Biochemist: The target is a thioredoxin, a small redox protein, from the Bacteroidota/Chlorobiota group. The binder is a nanobody, numbered sequentially along its chain.

Target sequence: MKNFRDLKNSNTPLLVDFWADWCQPCKMMQPILKEVKHHFGDKVNIIKVNVDKNQVAAGRYMIQNIPTIMIFKNGNTVFKQAGVMQSASLINELNKHIL

Starting nanobody: QVQLQESGGGLVQAGGSLRLSCTASGRTSSIYIMGWFRQAPGKEREFVATVYWSDGSTDYADSVKGRFTISRDNAKNTVYLQMNSLKPEDTAVYYCAAISIRSRRSRSYRAYWGQGTQVTVSS

Backbone model:
Amino acid sequence: MKNFRDLKNSNTPLLVDFWADWCQPCKMMQPILKEVKHHFGDKVNIIKVNVDKNQVAAGRYMIQNIPTIMIFKNGNTVFKQAGVMQSASLINELNKHIL
Amino acid sequence: QVQLQESGGGLVQAGGSLRLSCTASGRTSSIYIMGWFRQAPGKEREFVATVYWSDGSTDYADSVKGRFTISRDNAKNTVYLQMNSLKPEDTAVYYCAAISIRSRRSRSYRAYWGQGTQVTVSS
């Protein structure tokens, strides 16, 4: 994940969706994240991290349950929550870290 | 907690067959999927096969389709992987996985892993 380090350290908030192919509720996050990205445009970055293909990252952030959403800004974890999150909740959380 | 015990690995010549088994114990009532993943040295863990516990439907990686068959014994909480027409590229540590529903309210799942069983296919 070469872009992950750069994005995590950016002043622009980074939303990370930790997922796996075996996780049916993870599929619900795709349309939700599309809506969130449409709402914020370039004010947020959004990536998806497959925990089976990125075992080091999943271990580092202690990802046990998926989906898990994390938000980073300037290298710091500012939010972490397991389970499906609705777009309104994500927009509200990200608004705390814009500007 | 869910504990997984694999067996059936070993050394086999190319073209040969092996049958892996994996038995789940502990809090097994929330198991949604059981299956197999594999990891060769220096490579990422990759999906091999899964079976859905509720309806028995199966899914396979393209690389094993037609050669491997996953099956289950619900009474024993056991999943089997029949591996036929084995190739040297099937050499890996094979991990049993159980995917459980961690929370229905927040809709989160958790994976439990076995310790792995070595499969080595010689040419």

Where is the site?

Structural biologist: It surrounds the target's Trp22, Cys23 and Pro25, extending to the loops at Ile63 to Pro67 and Gly83 to Val84. The nanobody, our first baseline, meets it mainly through CDR3, with framework Arg45 forming a salt bridge to target Asp52. All structures and binding effects here are computed predictions, not experimental measurements.

Biochemist: What does Arg107Glu + Ser108Leu + Tyr109Trp do in CDR3?

Structural biologist: It scores far below the baseline, with no reliable pose. Arg107 lies against target Met28 and Val84, Ser108 grazes the site, and Tyr109 covers target Pro25 while hydrogen bonding to Ile66, backbone to backbone. Reversed charge or added bulk could each disturb that fit.

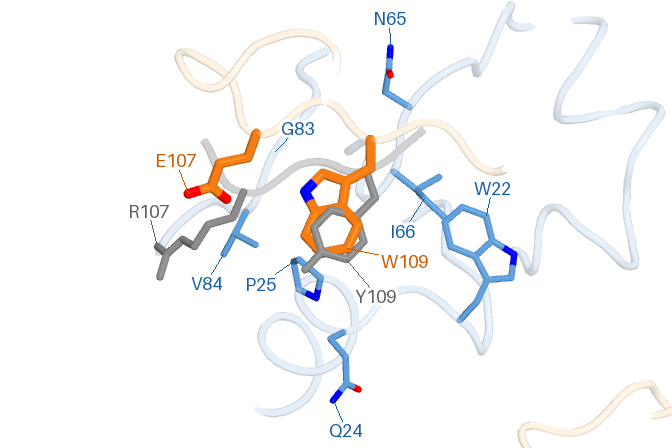
Tyr109Trp and Arg107Glu near target Pro25, Ile66 and Val84, with old side chains gray, new ones orange and target residues blue. Each close-up shows one of several predicted models, with close polar atoms joined by dashes; some don't hold up in repeat predictions, and the text doesn't count them.

Biochemist: And Ala111Met alone, also in CDR3?

Structural biologist: That ranks far lower. Ala111 rests against target Trp22, and with methionine the binding mode becomes uncertain. The longer side chain may not fit among its present neighbors.

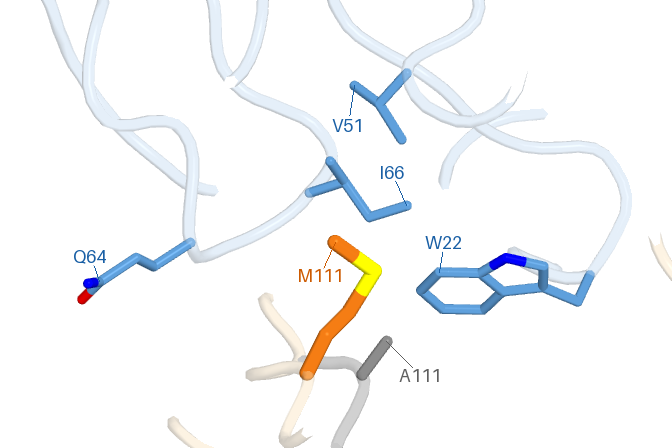
Ala111Met near target Trp22, Val51 and Ile66.

Biochemist: How about Tyr32Phe + Ser108Tyr + Tyr109Thr?

Structural biologist: The design falls far below the baseline and has no dependable placement. Tyr32, in CDR1, only brushes target Gln24. Removing the ring over target Pro25 or enlarging residue 108 seems likelier to matter, though neither is isolated.

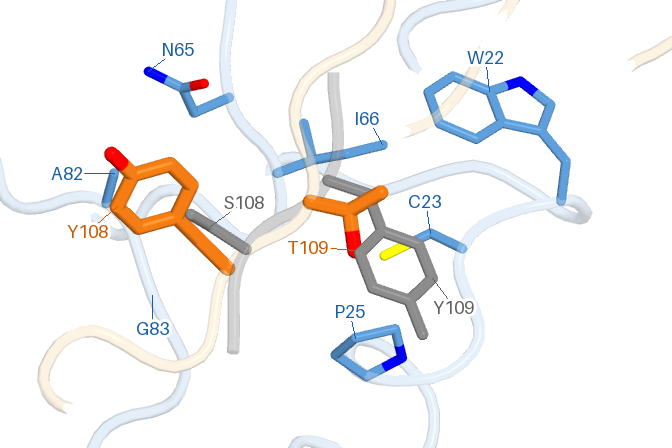
Tyr109Thr and Ser108Tyr near target Pro25, Asn65 and Ala82.

Biochemist: What about Tyr32Lys + Ile99Arg + Tyr109Met?

Structural biologist: It ranks far lower, with its position unresolved. Ile99, in CDR3, sits against target Trp22, so arginine may bring charge into a nonpolar contact. Tyr109's ring also goes.

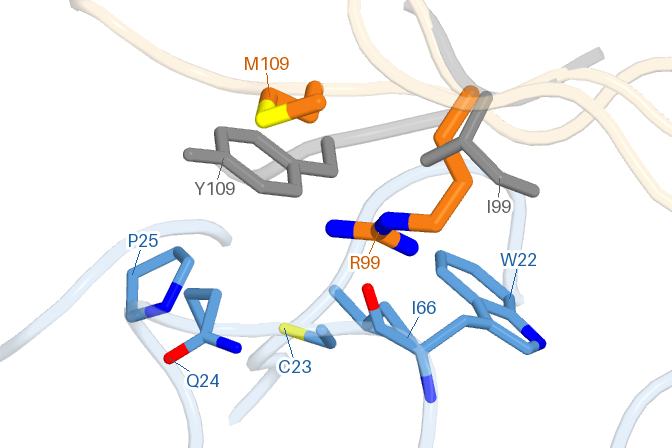
Tyr109Met and Ile99Arg, overlaid on the baseline pose, near target Trp22 and Pro25.

Biochemist: And Ile99Leu + Arg107Leu + Ala111Met?

Structural biologist: This scores far above the baseline and replaces it. Leu99 keeps target Trp22 and adds Cys23 and Ile66. Leu107 meets target Met28 and Val84 as arginine does, but without a charge. Met111 leaves target Trp22 for Val51, Ile63, Gln64 and Ile66, adding a backbone hydrogen bond to Gln64. Binder Ala97 and Trp113 now touch target Trp22, and Ser108 touches Ala82. Since Ala111Met alone ranks far lower, methionine apparently needs one or both leucines.

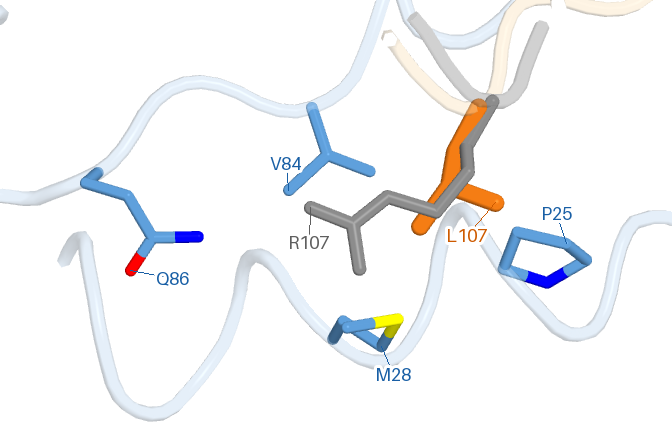
Arg107Leu near target Pro25, Met28 and Val84.

Biochemist: What comes of Ile33Thr + Ser106Thr + Ser108Ala?

Structural biologist: It ranks higher and becomes the baseline. The substituted positions keep their partners: Thr33 in CDR1 against target Trp22, Thr106 in CDR3 backbone-bonded to Val84, and Ala108 against Ala82. Binder Tyr32 gains target Pro25, while Tyr52 in CDR2 packs against Gln24 and hydrogen bonds to Trp22's backbone. Binder Arg110 loses a hydrogen bond to target Gln64, and Trp113 leaves Trp22. A closer fit of CDR1 and CDR2 may explain the gain.

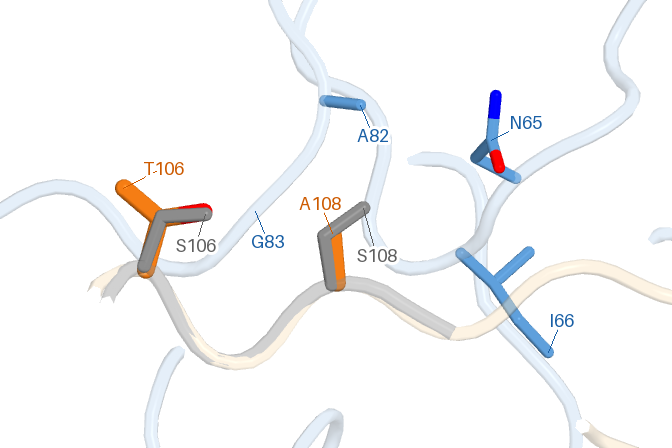
Ser108Ala and Ser106Thr near target Asn65, Ala82 and Gly83.

Biochemist: How does Ala108Lys + Tyr109Gly + Arg110Gln fare?

Structural biologist: It scores far below the baseline, without a trustworthy pose. Arg110 only skims target Gln64 and Asn65. Glycine removes the ring over target Pro25 and may loosen CDR3, while lysine could crowd target Ala82.

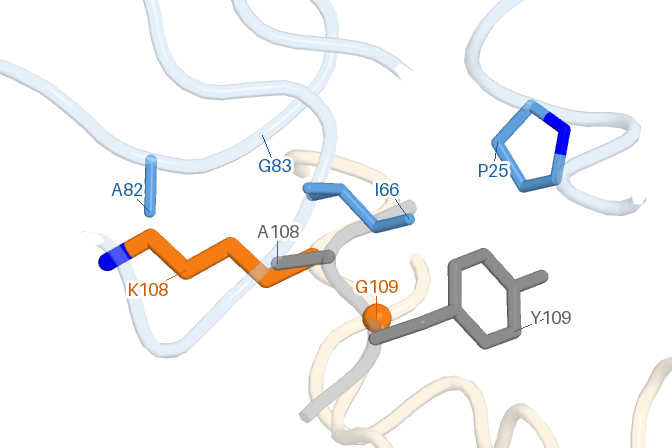
Tyr109Gly and Ala108Lys near target Pro25, Ile66 and Ala82.

Biochemist: And Leu99Lys by itself?

Structural biologist: Lysine ranks far lower and leaves the docking uncertain. Leu99 nestles among target Trp22, Cys23 and Ile66, where burying a charged amine is probably costly.

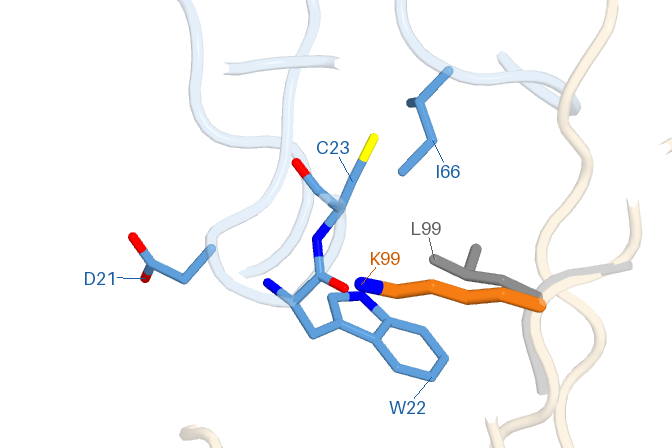
Leu99Lys, overlaid on the baseline pose, near target Trp22, Cys23 and Ile66.

Biochemist: What about Gly35Arg + Tyr52His + Leu99Phe?

Structural biologist: That scores far below the baseline, and no clear pose emerges. Histidine may not reproduce Tyr52's hydrogen bonds to target Trp22 and Gln24, and phenylalanine may overfill Leu99's space. Gly35, in CDR1, has no lasting target contact, but arginine there adds considerable bulk.

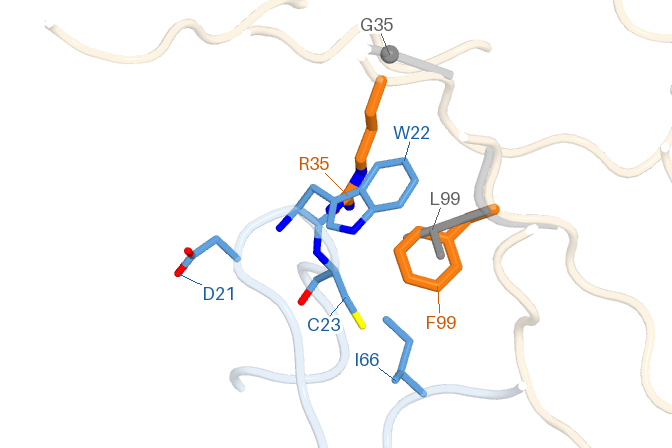
Leu99Phe and Gly35Arg, overlaid on the baseline pose, near target Trp22, Cys23 and Ile66.

Biochemist: And Tyr52Ile + Arg110Leu + Met111Phe?

Structural biologist: The design ranks far lower. Leu110 packs more fully against target Gln64 and Asn65, and Phe111 keeps methionine's neighbors but loses the backbone bond to Gln64. Ile52 gives up tyrosine's target contacts. Binder Trp113 reaches target Asp52, whose salt bridge with Arg45 disappears. The added packing seems not to repay the lost hydrogen bonds.

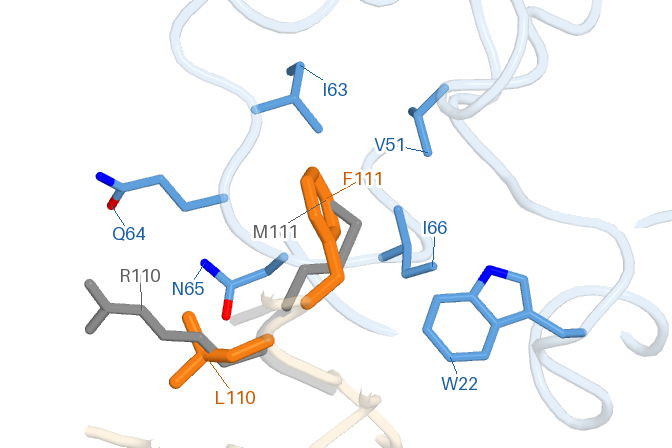
Met111Phe and Arg110Leu near target Ile63, Gln64, Asn65 and Ile66.

Biochemist: What happens with Tyr32Phe + Gly35Ser + Arg110Asp?

Structural biologist: It lands far below the baseline, with no settled orientation. Phenylalanine keeps the ring that touches target Pro25, and Gly35 and Arg110 contribute little direct contact, so the contacts don't explain this result.

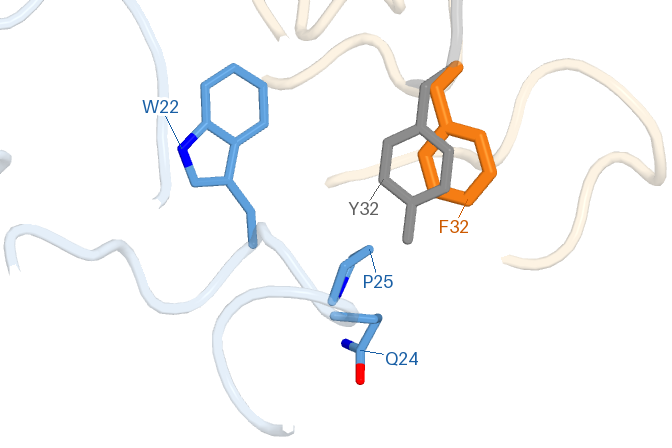
Tyr32Phe, overlaid on the baseline pose, near target Gln24 and Pro25.

Biochemist: And Tyr32Ser + Leu99Thr + Arg102Val?

Structural biologist: This ranks far lower and cannot be placed reliably. Serine removes the ring beside target Pro25, and Arg102, in CDR3, only grazes target Asn65. The smaller, more polar Thr99 may underfill the space by target Trp22 and Ile66.

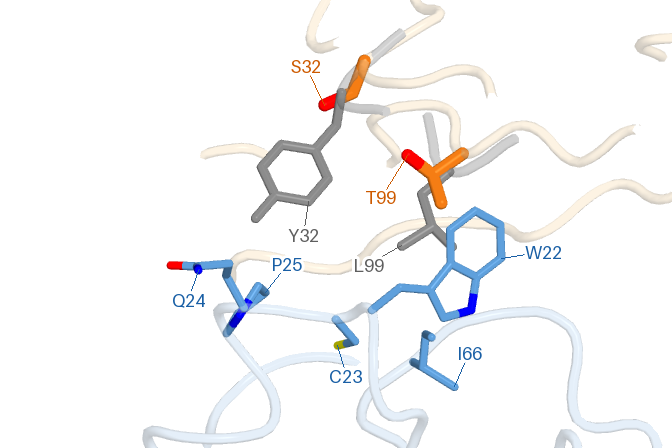
Leu99Thr and Tyr32Ser near target Trp22, Pro25 and Ile66.

Biochemist: How about Tyr32Arg + Thr33Glu + Arg102Lys?

Structural biologist: It scores far below the baseline. Arg32 loses tyrosine's contact with target Pro25, Glu33 stays against Trp22, and Lys102 still just brushes Asn65. Binder Tyr52 loses its bond to the target Trp22 backbone. A carboxylate against that indole may be unfavorable, but the substitutions come together.

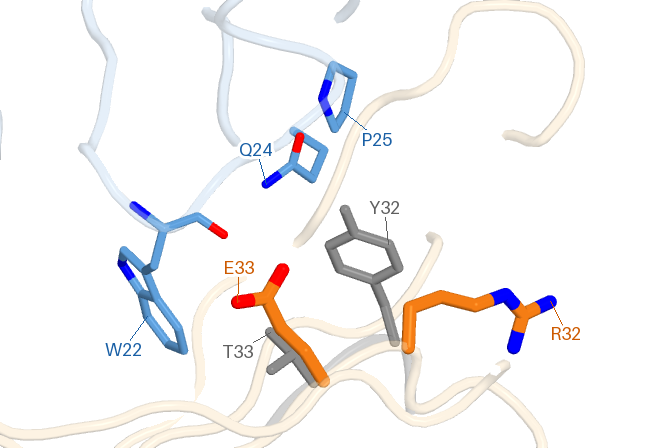
Tyr32Arg and Thr33Glu near target Trp22, Gln24 and Pro25.

Biochemist: And Arg102Tyr + Ala108Gln + Tyr109Met?

Structural biologist: That ranks far lower. Tyr102 packs against target Asn65, Gln108 and Arg110 hydrogen bond to it, and Gln108 adds Gly83 to its Ala82 contact. Met109 keeps target Pro25 and the Ile66 backbone bond. Binder Trp113 gains target Asp52, but Arg45's salt bridge and Tyr52's bond to Trp22 go. New contacts evidently don't guarantee a better predicted fit.

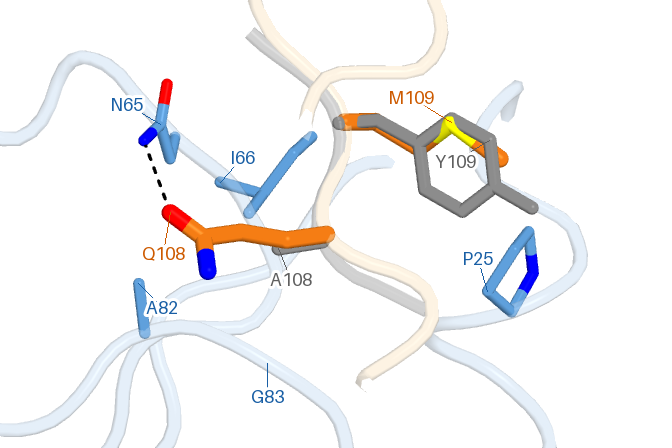
Tyr109Met and Ala108Gln near target Pro25, Asn65 and Ala82.

Biochemist: What does Tyr32Arg do alone?

Structural biologist: It scores above the baseline and is carried forward. Arg32 leaves target Pro25 and finds no stable partner, so the benefit looks indirect. In CDR2, Thr50 gains target Trp22 and Ser54 hydrogen bonds to Gln24. Binder Arg45 trades its salt bridge for a backbone hydrogen bond with target Gln55, Tyr52 loses its bond to Trp22, and Leu107 leaves Val84. Those losses are therefore tolerable here, and the earlier drop with Arg32 points to Thr33Glu, Arg102Lys or both.

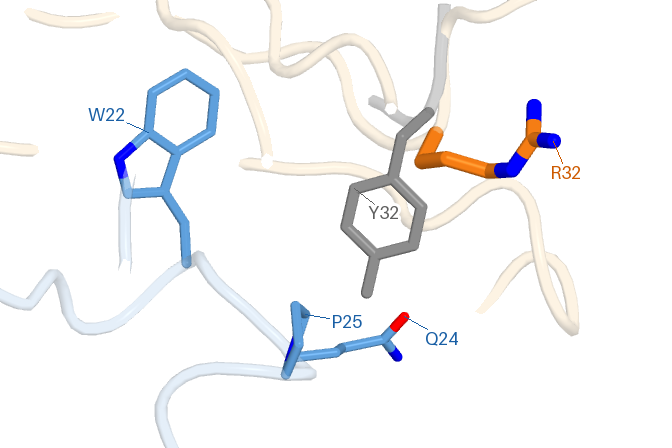
Tyr32Arg near target Trp22, Gln24 and Pro25.

Biochemist: And Tyr52Thr + Tyr109Phe + Met111Trp?

Structural biologist: The design ranks far lower, with no convincing pose. Threonine removes the ring against target Trp22 and Gln24, and residue 109 loses its hydroxyl. Tryptophan may be too bulky for Met111's place beside target Ile63 and Ile66.

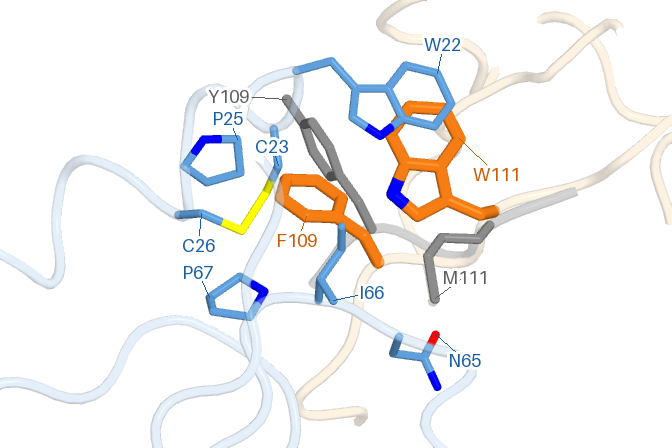
Met111Trp and Tyr109Phe, overlaid on the baseline pose, near target Trp22, Pro25 and Ile66.

Biochemist: What about Thr33Asp + Tyr109Phe + Met111Leu?

Structural biologist: It scores far below the baseline, its placement uncertain. As with glutamate, aspartate puts an acid where Thr33 meets target Trp22. Branched leucine may also fit against target Ile66 less well than flexible methionine, and Tyr109's missing hydroxyl could contribute.

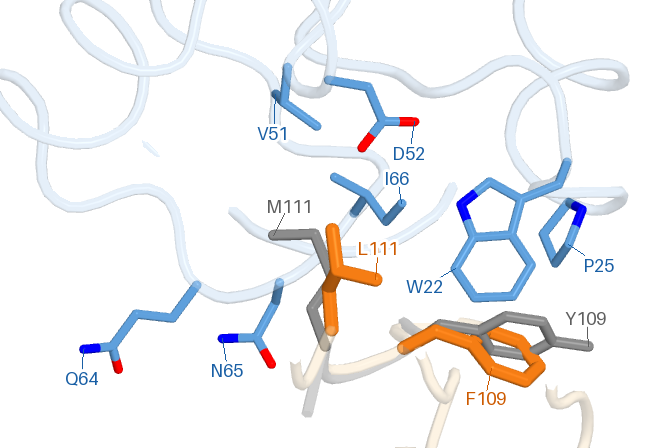
Met111Leu and Tyr109Phe near target Pro25, Gln64 and Ile66.

Biochemist: And Tyr52Leu + Thr106Leu + Ala108Leu?

Structural biologist: This ranks far lower and yields no reliable complex. Tyr52's ring leaves target Trp22 and Gln24. Larger side chains at 106 and 108 may crowd target Ala82 and strain the backbone pairing with Val84.

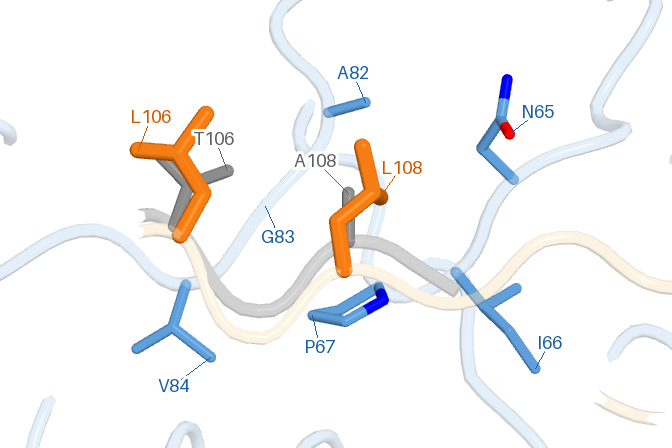
Ala108Leu and Thr106Leu near target Ala82, Gly83 and Val84.

Biochemist: Which design is best overall?

Structural biologist: The one carrying Tyr32Arg + Ile33Thr + Ile99Leu + Ser106Thr + Arg107Leu + Ser108Ala + Ala111Met. It ranks far higher than the start, with a confidently predicted interface.

Its sequence: QVQLQESGGGLVQAGGSLRLSCTASGRTSSIRTMGWFRQAPGKEREFVATVYWSDGSTDYADSVKGRFTISRDNAKNTVYLQMNSLKPEDTAVYYCAALSIRSRRTLAYRMYWGQGTQVTVSS

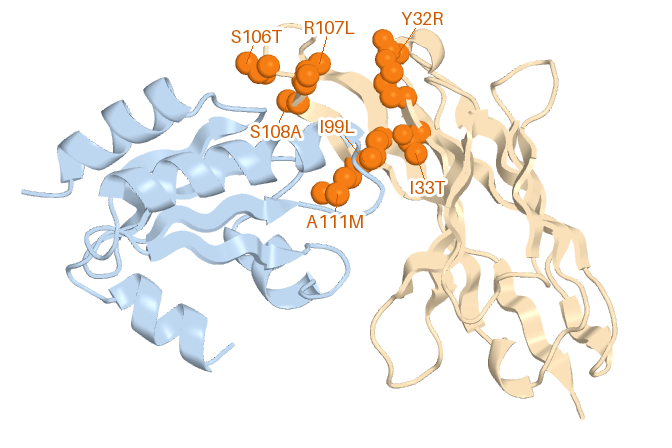
The whole final complex, with the target pale blue, the binder pale orange and side chains differing from the start as orange spheres.

Biochemist: So what does this target want from a binder?

Structural biologist: The predictions favor enclosing target Trp22 with uncharged side chains, here binder Thr33, Phe37, Thr50, Tyr52, Ala97 and Leu99. They favor flexible, nonpolar Met111 against target Ile63 and Ile66, provided it comes with its leucine companions, Leu99 and Leu107. Binder Leu107 and Tyr109 cover target Pro25, while small Ala108 suits target Ala82. Backbone hydrogen bonds from binder 106, 109 and 111 to target Val84, Ile66 and Gln64 hold CDR3 in place. Binder Ser54 offers target Gln24 a polar partner, and Arg32 seems to help indirectly.

The predictions argue most directly against lysine at binder position 99, and against Met111 without those companions. Acids at 33, bulk at 108, aromatics at 111 and replacements for Tyr52 or Tyr109 also look worth avoiding, although that evidence comes only from combined substitutions.